Mutations in a nanobody against a nuclear transport factor 2 family protein

The target, a nuclear transport factor 2 family protein from Kordiimonadaceae, has the sequence: MVNYISSALRGALVSGLALCSVQAQAGDTPQSTIENLFKAMYAGNGAAVRSAFVEDATLDRATKEGGLRRSGFSGWADWVDTQQAGDADERIFGLKVQEFGSLATVWAPFKLWYKGDLVSCGVNTFTLTKIDTDWKIIHGIDRHHDGDCTDFNP

The starting binder is a 119-residue nanobody: QVQLVESGGGLVQAGGSLRLSCTASGRTSKIKEVAWFRQAPGKEREFLATVEWNDGSAYYMDSVKGRFTISRDKGKNTVYLQMDSLKPEDTAVYYCTADEYFPDFFDYWGQGTQVTVSS

Folding the sequences together gives this model.
Amino acid sequence: MVNYISSALRGALVSGLALCSVQAQAGDTPQSTIENLFKAMYAGNGAAVRSAFVEDATLDRATKEGGLRRSGFSGWADWVDTQQAGDADERIFGLKVQEFGSLATVWAPFKLWYKGDLVSCGVNTFTLTKIDTDWKIIHGIDRHHDGDCTDFNP
Amino acid sequence: QVQLVESGGGLVQAGGSLRLSCTASGRTSKIKEVAWFRQAPGKEREFLATVEWNDGSAYYMDSVKGRFTISRDKGKNTVYLQMDSLKPEDTAVYYCTADEYFPDFFDYWGQGTQVTVSS
């Protein structure tokens, strides 16, 4: 079933009063939006990574040295497109979500495996807003941990 | 803890070639990936190509595939971008970047080197 505009029909509701089914499959909560983002990364699908963001979203890093690196998502999405499925495996855990109407934040600790090796860990935080029926990221920022990732639990 | 310095930019005629270099210094032993980006005036930074530091695997965006070649020399801690068949639309500041931990965001950036392609 195609998820965007046209095809979110349920067979039982073909009698057609099912205006409410359109966006139930993906990105329908702040949490599932962030989970699907990292599934897209795992799949090597940069187009799906891009779809989680508004066009002018930023994706920054609080550096280990105590600075700020400003960035966008496009370079990351392009990089994801160069990877094979399964190569880049960012696993999030211990999510904390706060939601107020069309505003949400997601705190997402992570561990990152690359080609099977645990290579980094840290925390993402995202600010999202609901546009039409979809949750979209407007800002993300992460901070990588300065130590061993094996037992990382912030 | 890693410094990156680009060089090799300049003015070149359309159809010409340039070779950019990016030399890394400092704590380079943890570098896993090096990439080239560019930024034209009024545009976002554009990812171009990346090379895995240990095995030399290279990947390219379609906009530069076949014209640009990324490579590295581990003994010199240097990454190169060979740019052939240059076009005026390749005019930009070119940045090298390095990533200590695949594959989130590139951790270190150089100052950039200007490439100007005249018609």

The site combines helical residues of the target (M41, W76, D78, W79, T82) with strands bearing L59, R61, R69, L112, Y114 and H144, and loops bearing K64 and K115. The starting binder meets it mainly through CDR3, with further contacts from CDR1, CDR2 and the framework. Numbering is sequential along each chain and follows no antibody scheme. All structures and binding outcomes here are computed, not measured.

Trial 1. F102V/F106Y changes two CDR3 rings: F102 packs against target Y114, while F106 lies on target W79 and forms a backbone hydrogen bond to R69. If the pair is introduced, binding is predicted to weaken, and the starting design remains the running best. The variant cannot be placed reliably on the target, so contacts offer no explanation.

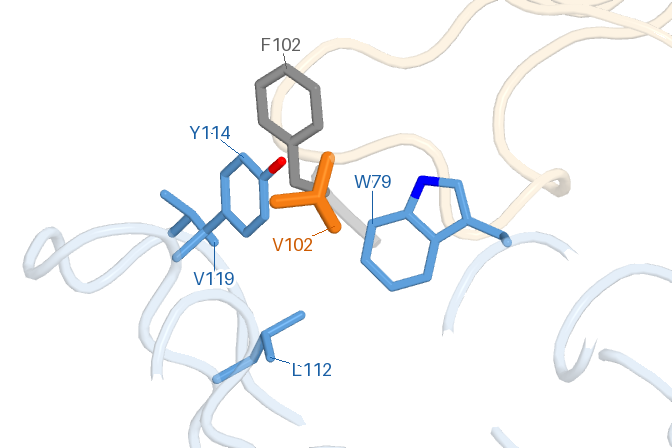
F102V near target W79, L112, Y114 and V119, with the old side chain gray, the new one orange and the target's residues blue. Each close-up shows one of several predicted models, with close polar atoms joined by dashes; the description keeps to bonds found in a majority of the models.

Trial 2. In E52L/P103E, E52 of CDR2 has no stable contact, and P103 of CDR3 rests against target M41, W79 and L112. Were the binder to take on both, the predicted result would be a large improvement, and both are carried forward. L52 reaches target Y114. E103 keeps the proline's packing and adds a backbone hydrogen bond to target W76, though its charge lies near target E90. The new hydrophobic contact and the backbone bond, which proline cannot donate, may each contribute.

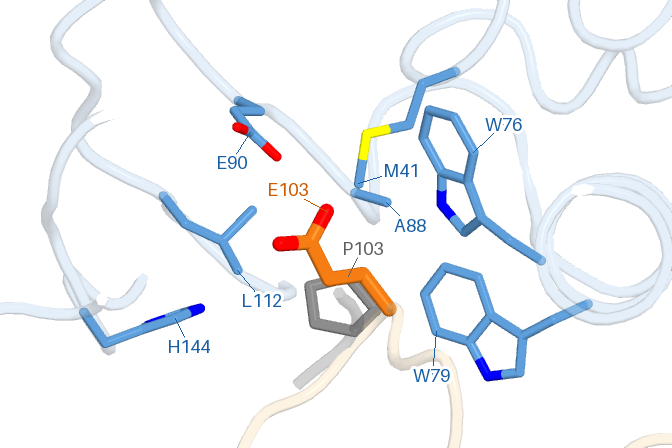
P103E among target M41, W76, W79, E90 and L112.

Trial 3. D99Y/Y101F alters CDR3, where D99 forms a salt bridge with target R61, and Y101 hydrogen-bonds to target K64 and packs against H144. The variant is predicted to lose much affinity and is dropped. The pose shifts: Y99 meets target W79, F101 has no stable partner, and binder L52 leaves target Y114. The two lost polar links may have helped position the loop.

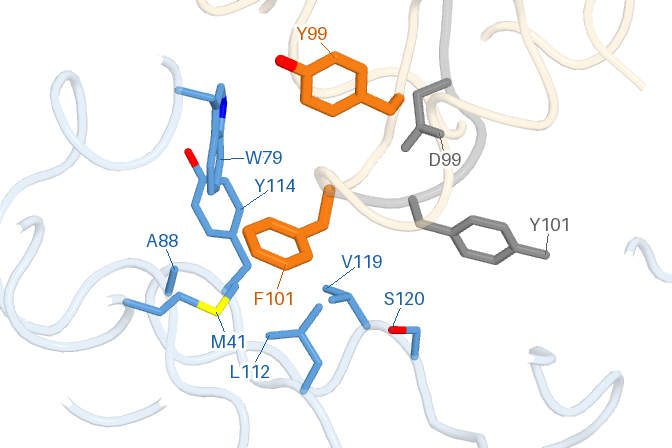
D99Y/Y101F with target M41, W79, L112, Y114 and S120.

Trial 4. E103Y/F105E replaces the glutamate beside target M41, W79 and L112, and a CDR3 phenylalanine that touches target L59 and bonds to R69 through its backbone. Given these mutations, the model expects greatly diminished binding, and neither is kept. Y103 hydrogen-bonds to target E90 and E105 to target H144, but the backbone bond to W76 and the L59 contact disappear. Bulk at 103 or charge at 105 could be responsible.

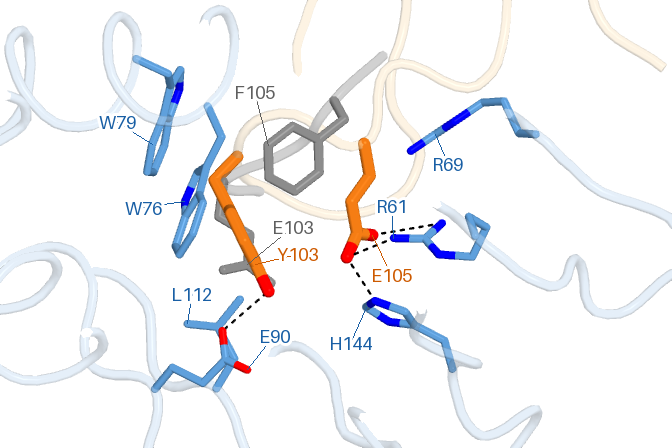
E103Y/F105E with target R69, W76, W79, E90 and H144.

Trial 5. F102Y/F105M changes the rings touching target Y114 and V119, and target L59, respectively. Checked in silico, binding looks about the same, so the running best stands. Y102 preserves both contacts, and M105 lies against target L59, R61 and R69. Binder D104 trades its salt bridge with target R61 for contact with W79. Both substitutions retain a large nonpolar surface, which probably explains the tolerance.

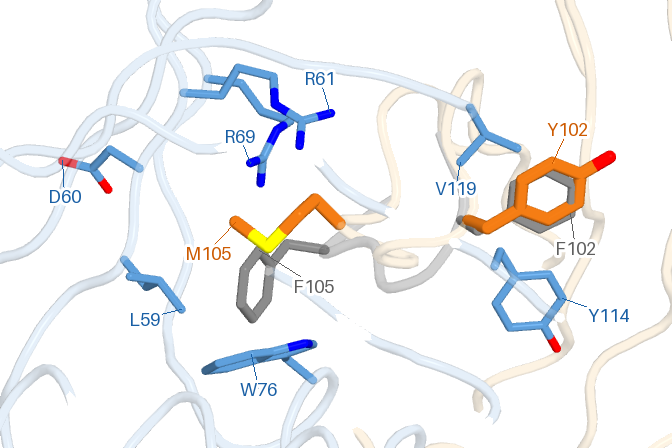
F102Y/F105M with target L59, R61, R69, Y114 and V119.

Trial 6. L52S/Y101T replaces the leucine on target Y114 and the tyrosine at target K64 and H144. If both are introduced, binding is predicted to weaken sharply, and the variant is discarded. S52 makes no lasting contact, while T101 touches target S120 and H144 but no longer bonds to K64. Either short polar side chain may cover too little of the target.

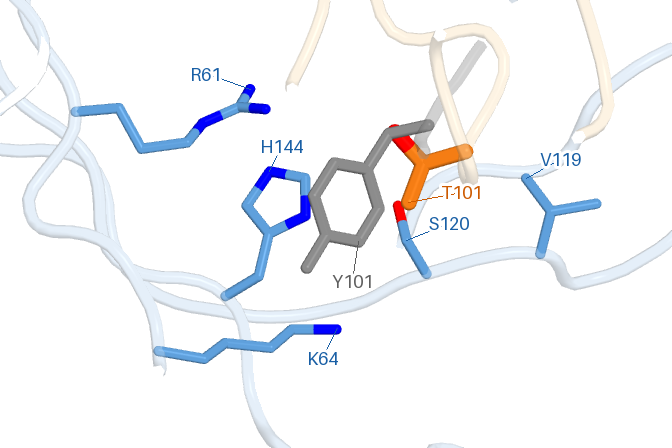
Y101T with target K64, S120 and H144.

Trial 7. F102I/F105Q again changes the residues on target Y114 and V119 and on target L59. Were the binder to take on this pair, the predicted result would be weaker binding, so it is set aside. I102 keeps only Y114, and Q105 has no stable contact. Compared with methionine, glutamine seems a poor fit at 105, although the effect of I102 is not separated.

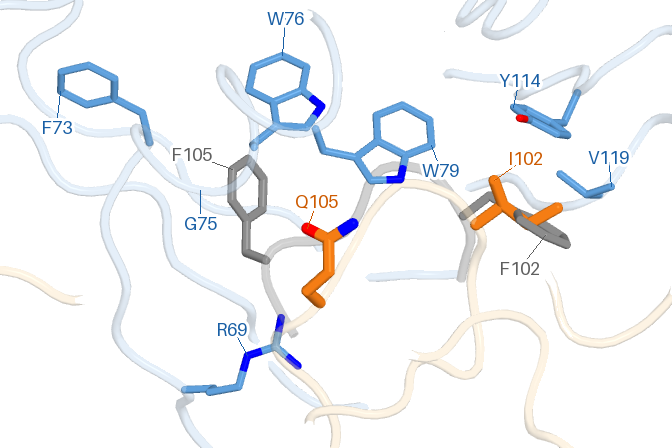
F102I/F105Q with target R69, W76, Y114 and V119.

Trial 8. T50Y/E103R changes a CDR2 threonine against target W79 and the glutamate near target E90. The variant is predicted to lose much affinity and is not retained. No reliable pose emerges. Arginine might be expected to pair with E90, but both replacements are larger, and crowding is a possible, unconfirmed cause.

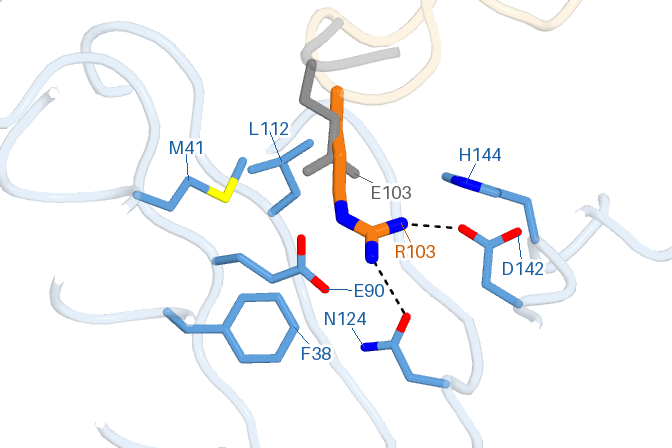
E103R with target M41, E90, L112, D142 and H144.

Trial 9. T50P changes only the threonine that contacts target W79. Given this mutation, the model expects greatly diminished binding, and T50 stays. P50 still touches W79 and adds target T82, so contacts do not explain the loss. Proline may distort the binder's backbone at the base of CDR2.

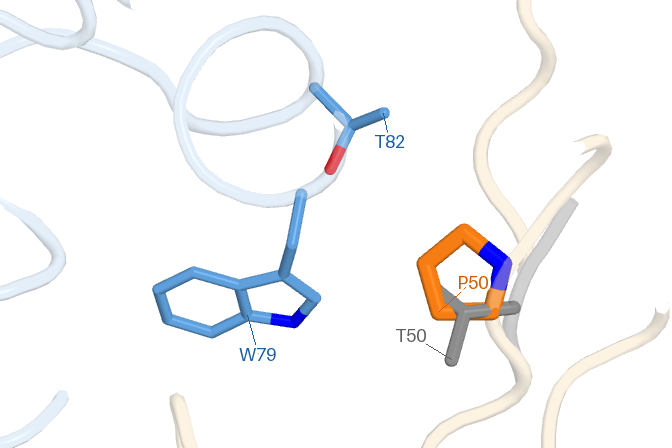
T50P with target W79 and T82.

Trial 10. S57Q/F105W changes a CDR2 serine that grazes target K115 and the phenylalanine on target L59. Checked in silico, affinity looks essentially unchanged, and neither is adopted. Q57 remains peripheral, while W105 spreads over target L59, D60, R61, W76 and D142. Binder D104 again loses its salt bridge to target R61, which may offset the broader packing.

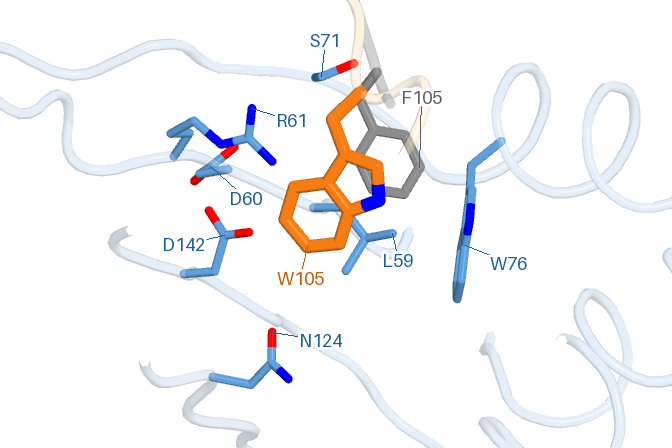
F105W with target L59, D60, R61, W76 and D142.

Trial 11. F105I changes the residue on target L59 by itself. If it is introduced, binding is predicted to stay about the same, and F105 is retained. I105 packs against target L59, R61 and R69, with backbone hydrogen bonds to both arginines, while the bridge from binder D104 to R61 is lost. Position 105 appears to accept varied hydrophobic side chains, aromatic or not.

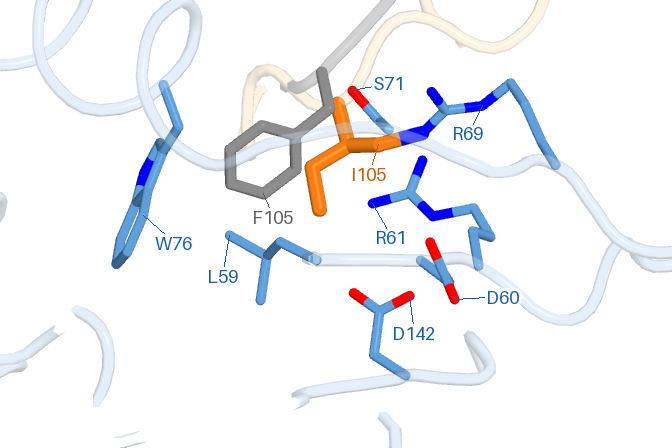
F105I with target L59, R61 and R69.

Trial 12. L52N/Y101D revisits the residues on target Y114 and on target K64 and H144. Were the binder to take on both, the predicted result would be a large loss of binding, so neither is kept. N52 finds no stable partner. D101 hydrogen-bonds to target H144 and takes over the R61 salt bridge from binder D104. As in trial 6, losing the leucine's packing is a plausible cost, but position 101 changes too.

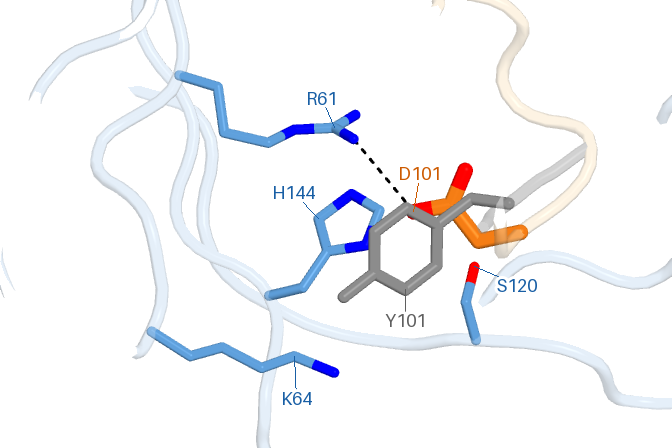
Y101D with target R61, K64, S120 and H144.

Trial 13. E103G removes the side chain lying against target M41, W79 and L112, close to E90. The variant is predicted to gain affinity by a large margin and becomes the running best. G103 only brushes target W76 and W79. Binder F105 moves from target L59 to W79, and binder F106 now meets target L59 and R61. Relief of charge repulsion and a freer backbone probably outweigh the lost packing, which suggests that the glutamate was not itself the asset in trial 2.

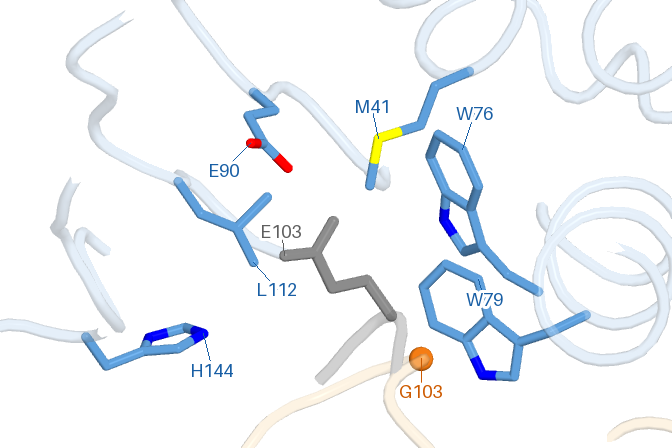
E103G with target M41, W76, W79, E90 and L112.

Trial 14. F102L/Y108N changes the ring on target Y114 and V119, and a CDR3 tyrosine with only marginal contact to target R69. Given the pair, the model expects greatly diminished binding, and it is dropped. The pose shifts: L102 moves to target W79, binder E33 and T50 lose their packing there, and N108 has no stable contact. Either mutation could have unsettled the loop.

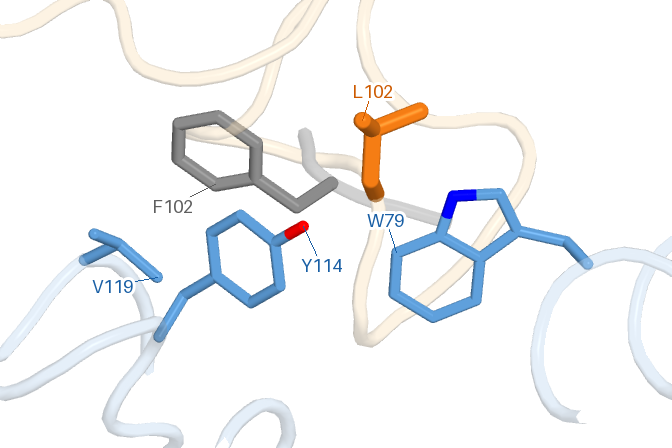
F102L with target W79, Y114 and V119.

Trial 15. F102I/D104G changes the same ring and a CDR3 aspartate that bridges to target R61 but lies near the like charge of target D142. Checked in silico, binding looks improved, and both are carried forward. I102 holds target Y114, and G104 lightly touches W76 and W79. Binder D99 now pairs with target R61, and binder G103 forms a backbone hydrogen bond to target W76. Since I102 also appeared in the weaker variant of trial 7, removing the acid is the likelier source of the gain, though it is not tested alone.

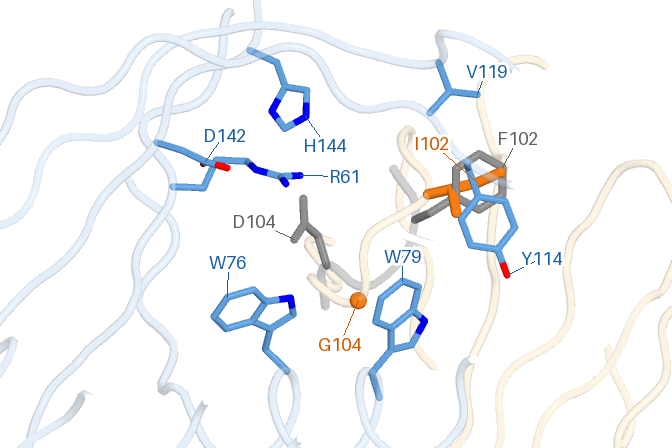
F102I/D104G with target R61, W76, W79, Y114 and D142.

Trial 16. Y101H replaces a tyrosine that now packs only against target H144. If it is introduced, binding is predicted to stay about level, and Y101 remains. H101 touches target S120 and H144 and hydrogen-bonds to the latter, while binder D107 loses its salt bridge to target R69. The smaller ring seems an adequate substitute.

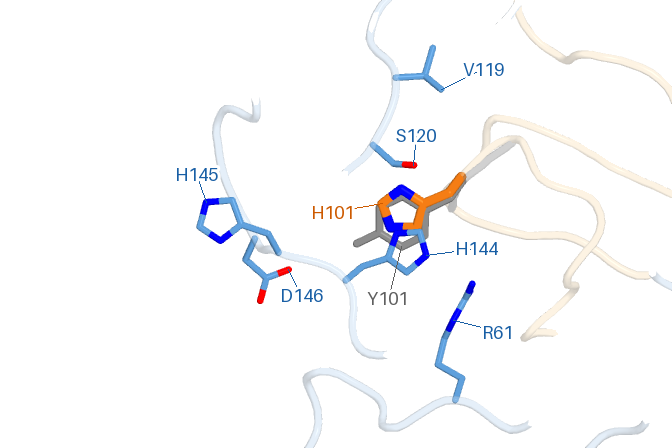
Y101H with target R61, S120 and H144.

Trial 17. Y101L/Y108R changes the tyrosine on target H144 and another that now has no stable contact. Were the binder to take on both, the predicted result would be weaker binding, and the running best is unchanged. L101 still touches H144, but R108 puts a positive charge near target R69, and binder E100 loses its salt bridge to target K64. Poorer electrostatics may explain the decline, as may the loss of the ring at 101.

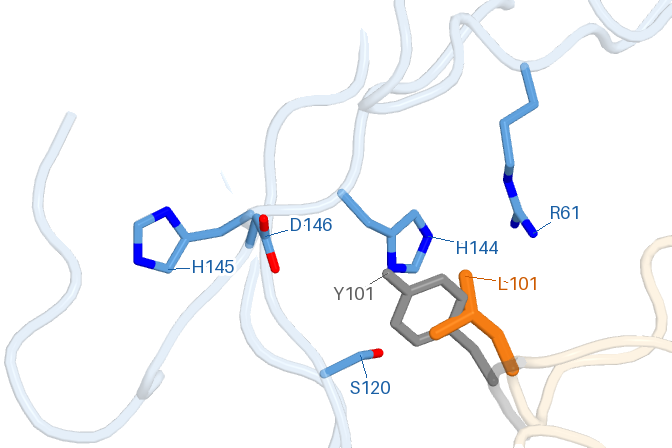
Y101L with target R61, S120 and H144.

The best design overall comes from trial 15 and carries E52L/F102I/P103G/D104G relative to the start. It is predicted to bind far better than the starting nanobody, with a confidently modelled interface. Its sequence is: QVQLVESGGGLVQAGGSLRLSCTASGRTSKIKEVAWFRQAPGKEREFLATVLWNDGSAYYMDSVKGRFTISRDKGKNTVYLQMDSLKPEDTAVYYCTADEYIGGFFDYWGQGTQVTVSS

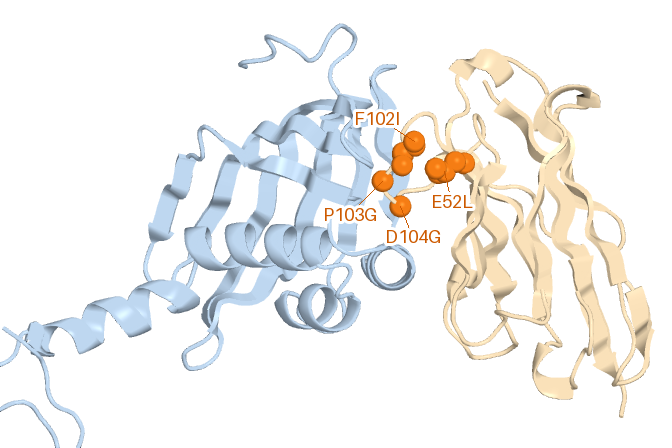
The final complex, with the target pale blue, the binder pale orange and side chains that differ from the start as orange spheres.

The predictions favor a binder that covers the target's exposed aromatics: W79 with binder E33, F47, T50 and F106, and Y114 with hydrophobic side chains at 52 and 102. They favor glycine at 103 and 104, where the backbone approaches target W76 and the acidic E90 and D142 lie nearby. Position 105 suits a sizeable hydrophobic residue against the target's strands, and 101 suits tyrosine or histidine against target H144. Binder acids appear better placed at 99, 100 and 107, where they pair with target R61, K64 and R69.

The predictions disfavor proline at 50 and glutamate at 103. On the weaker evidence of paired mutations, they also disfavor bulky residues at 50 and 103, aspartate at 104, small polar residues at 52 and 101, polar residues at 105, and replacement of D99 or Y108.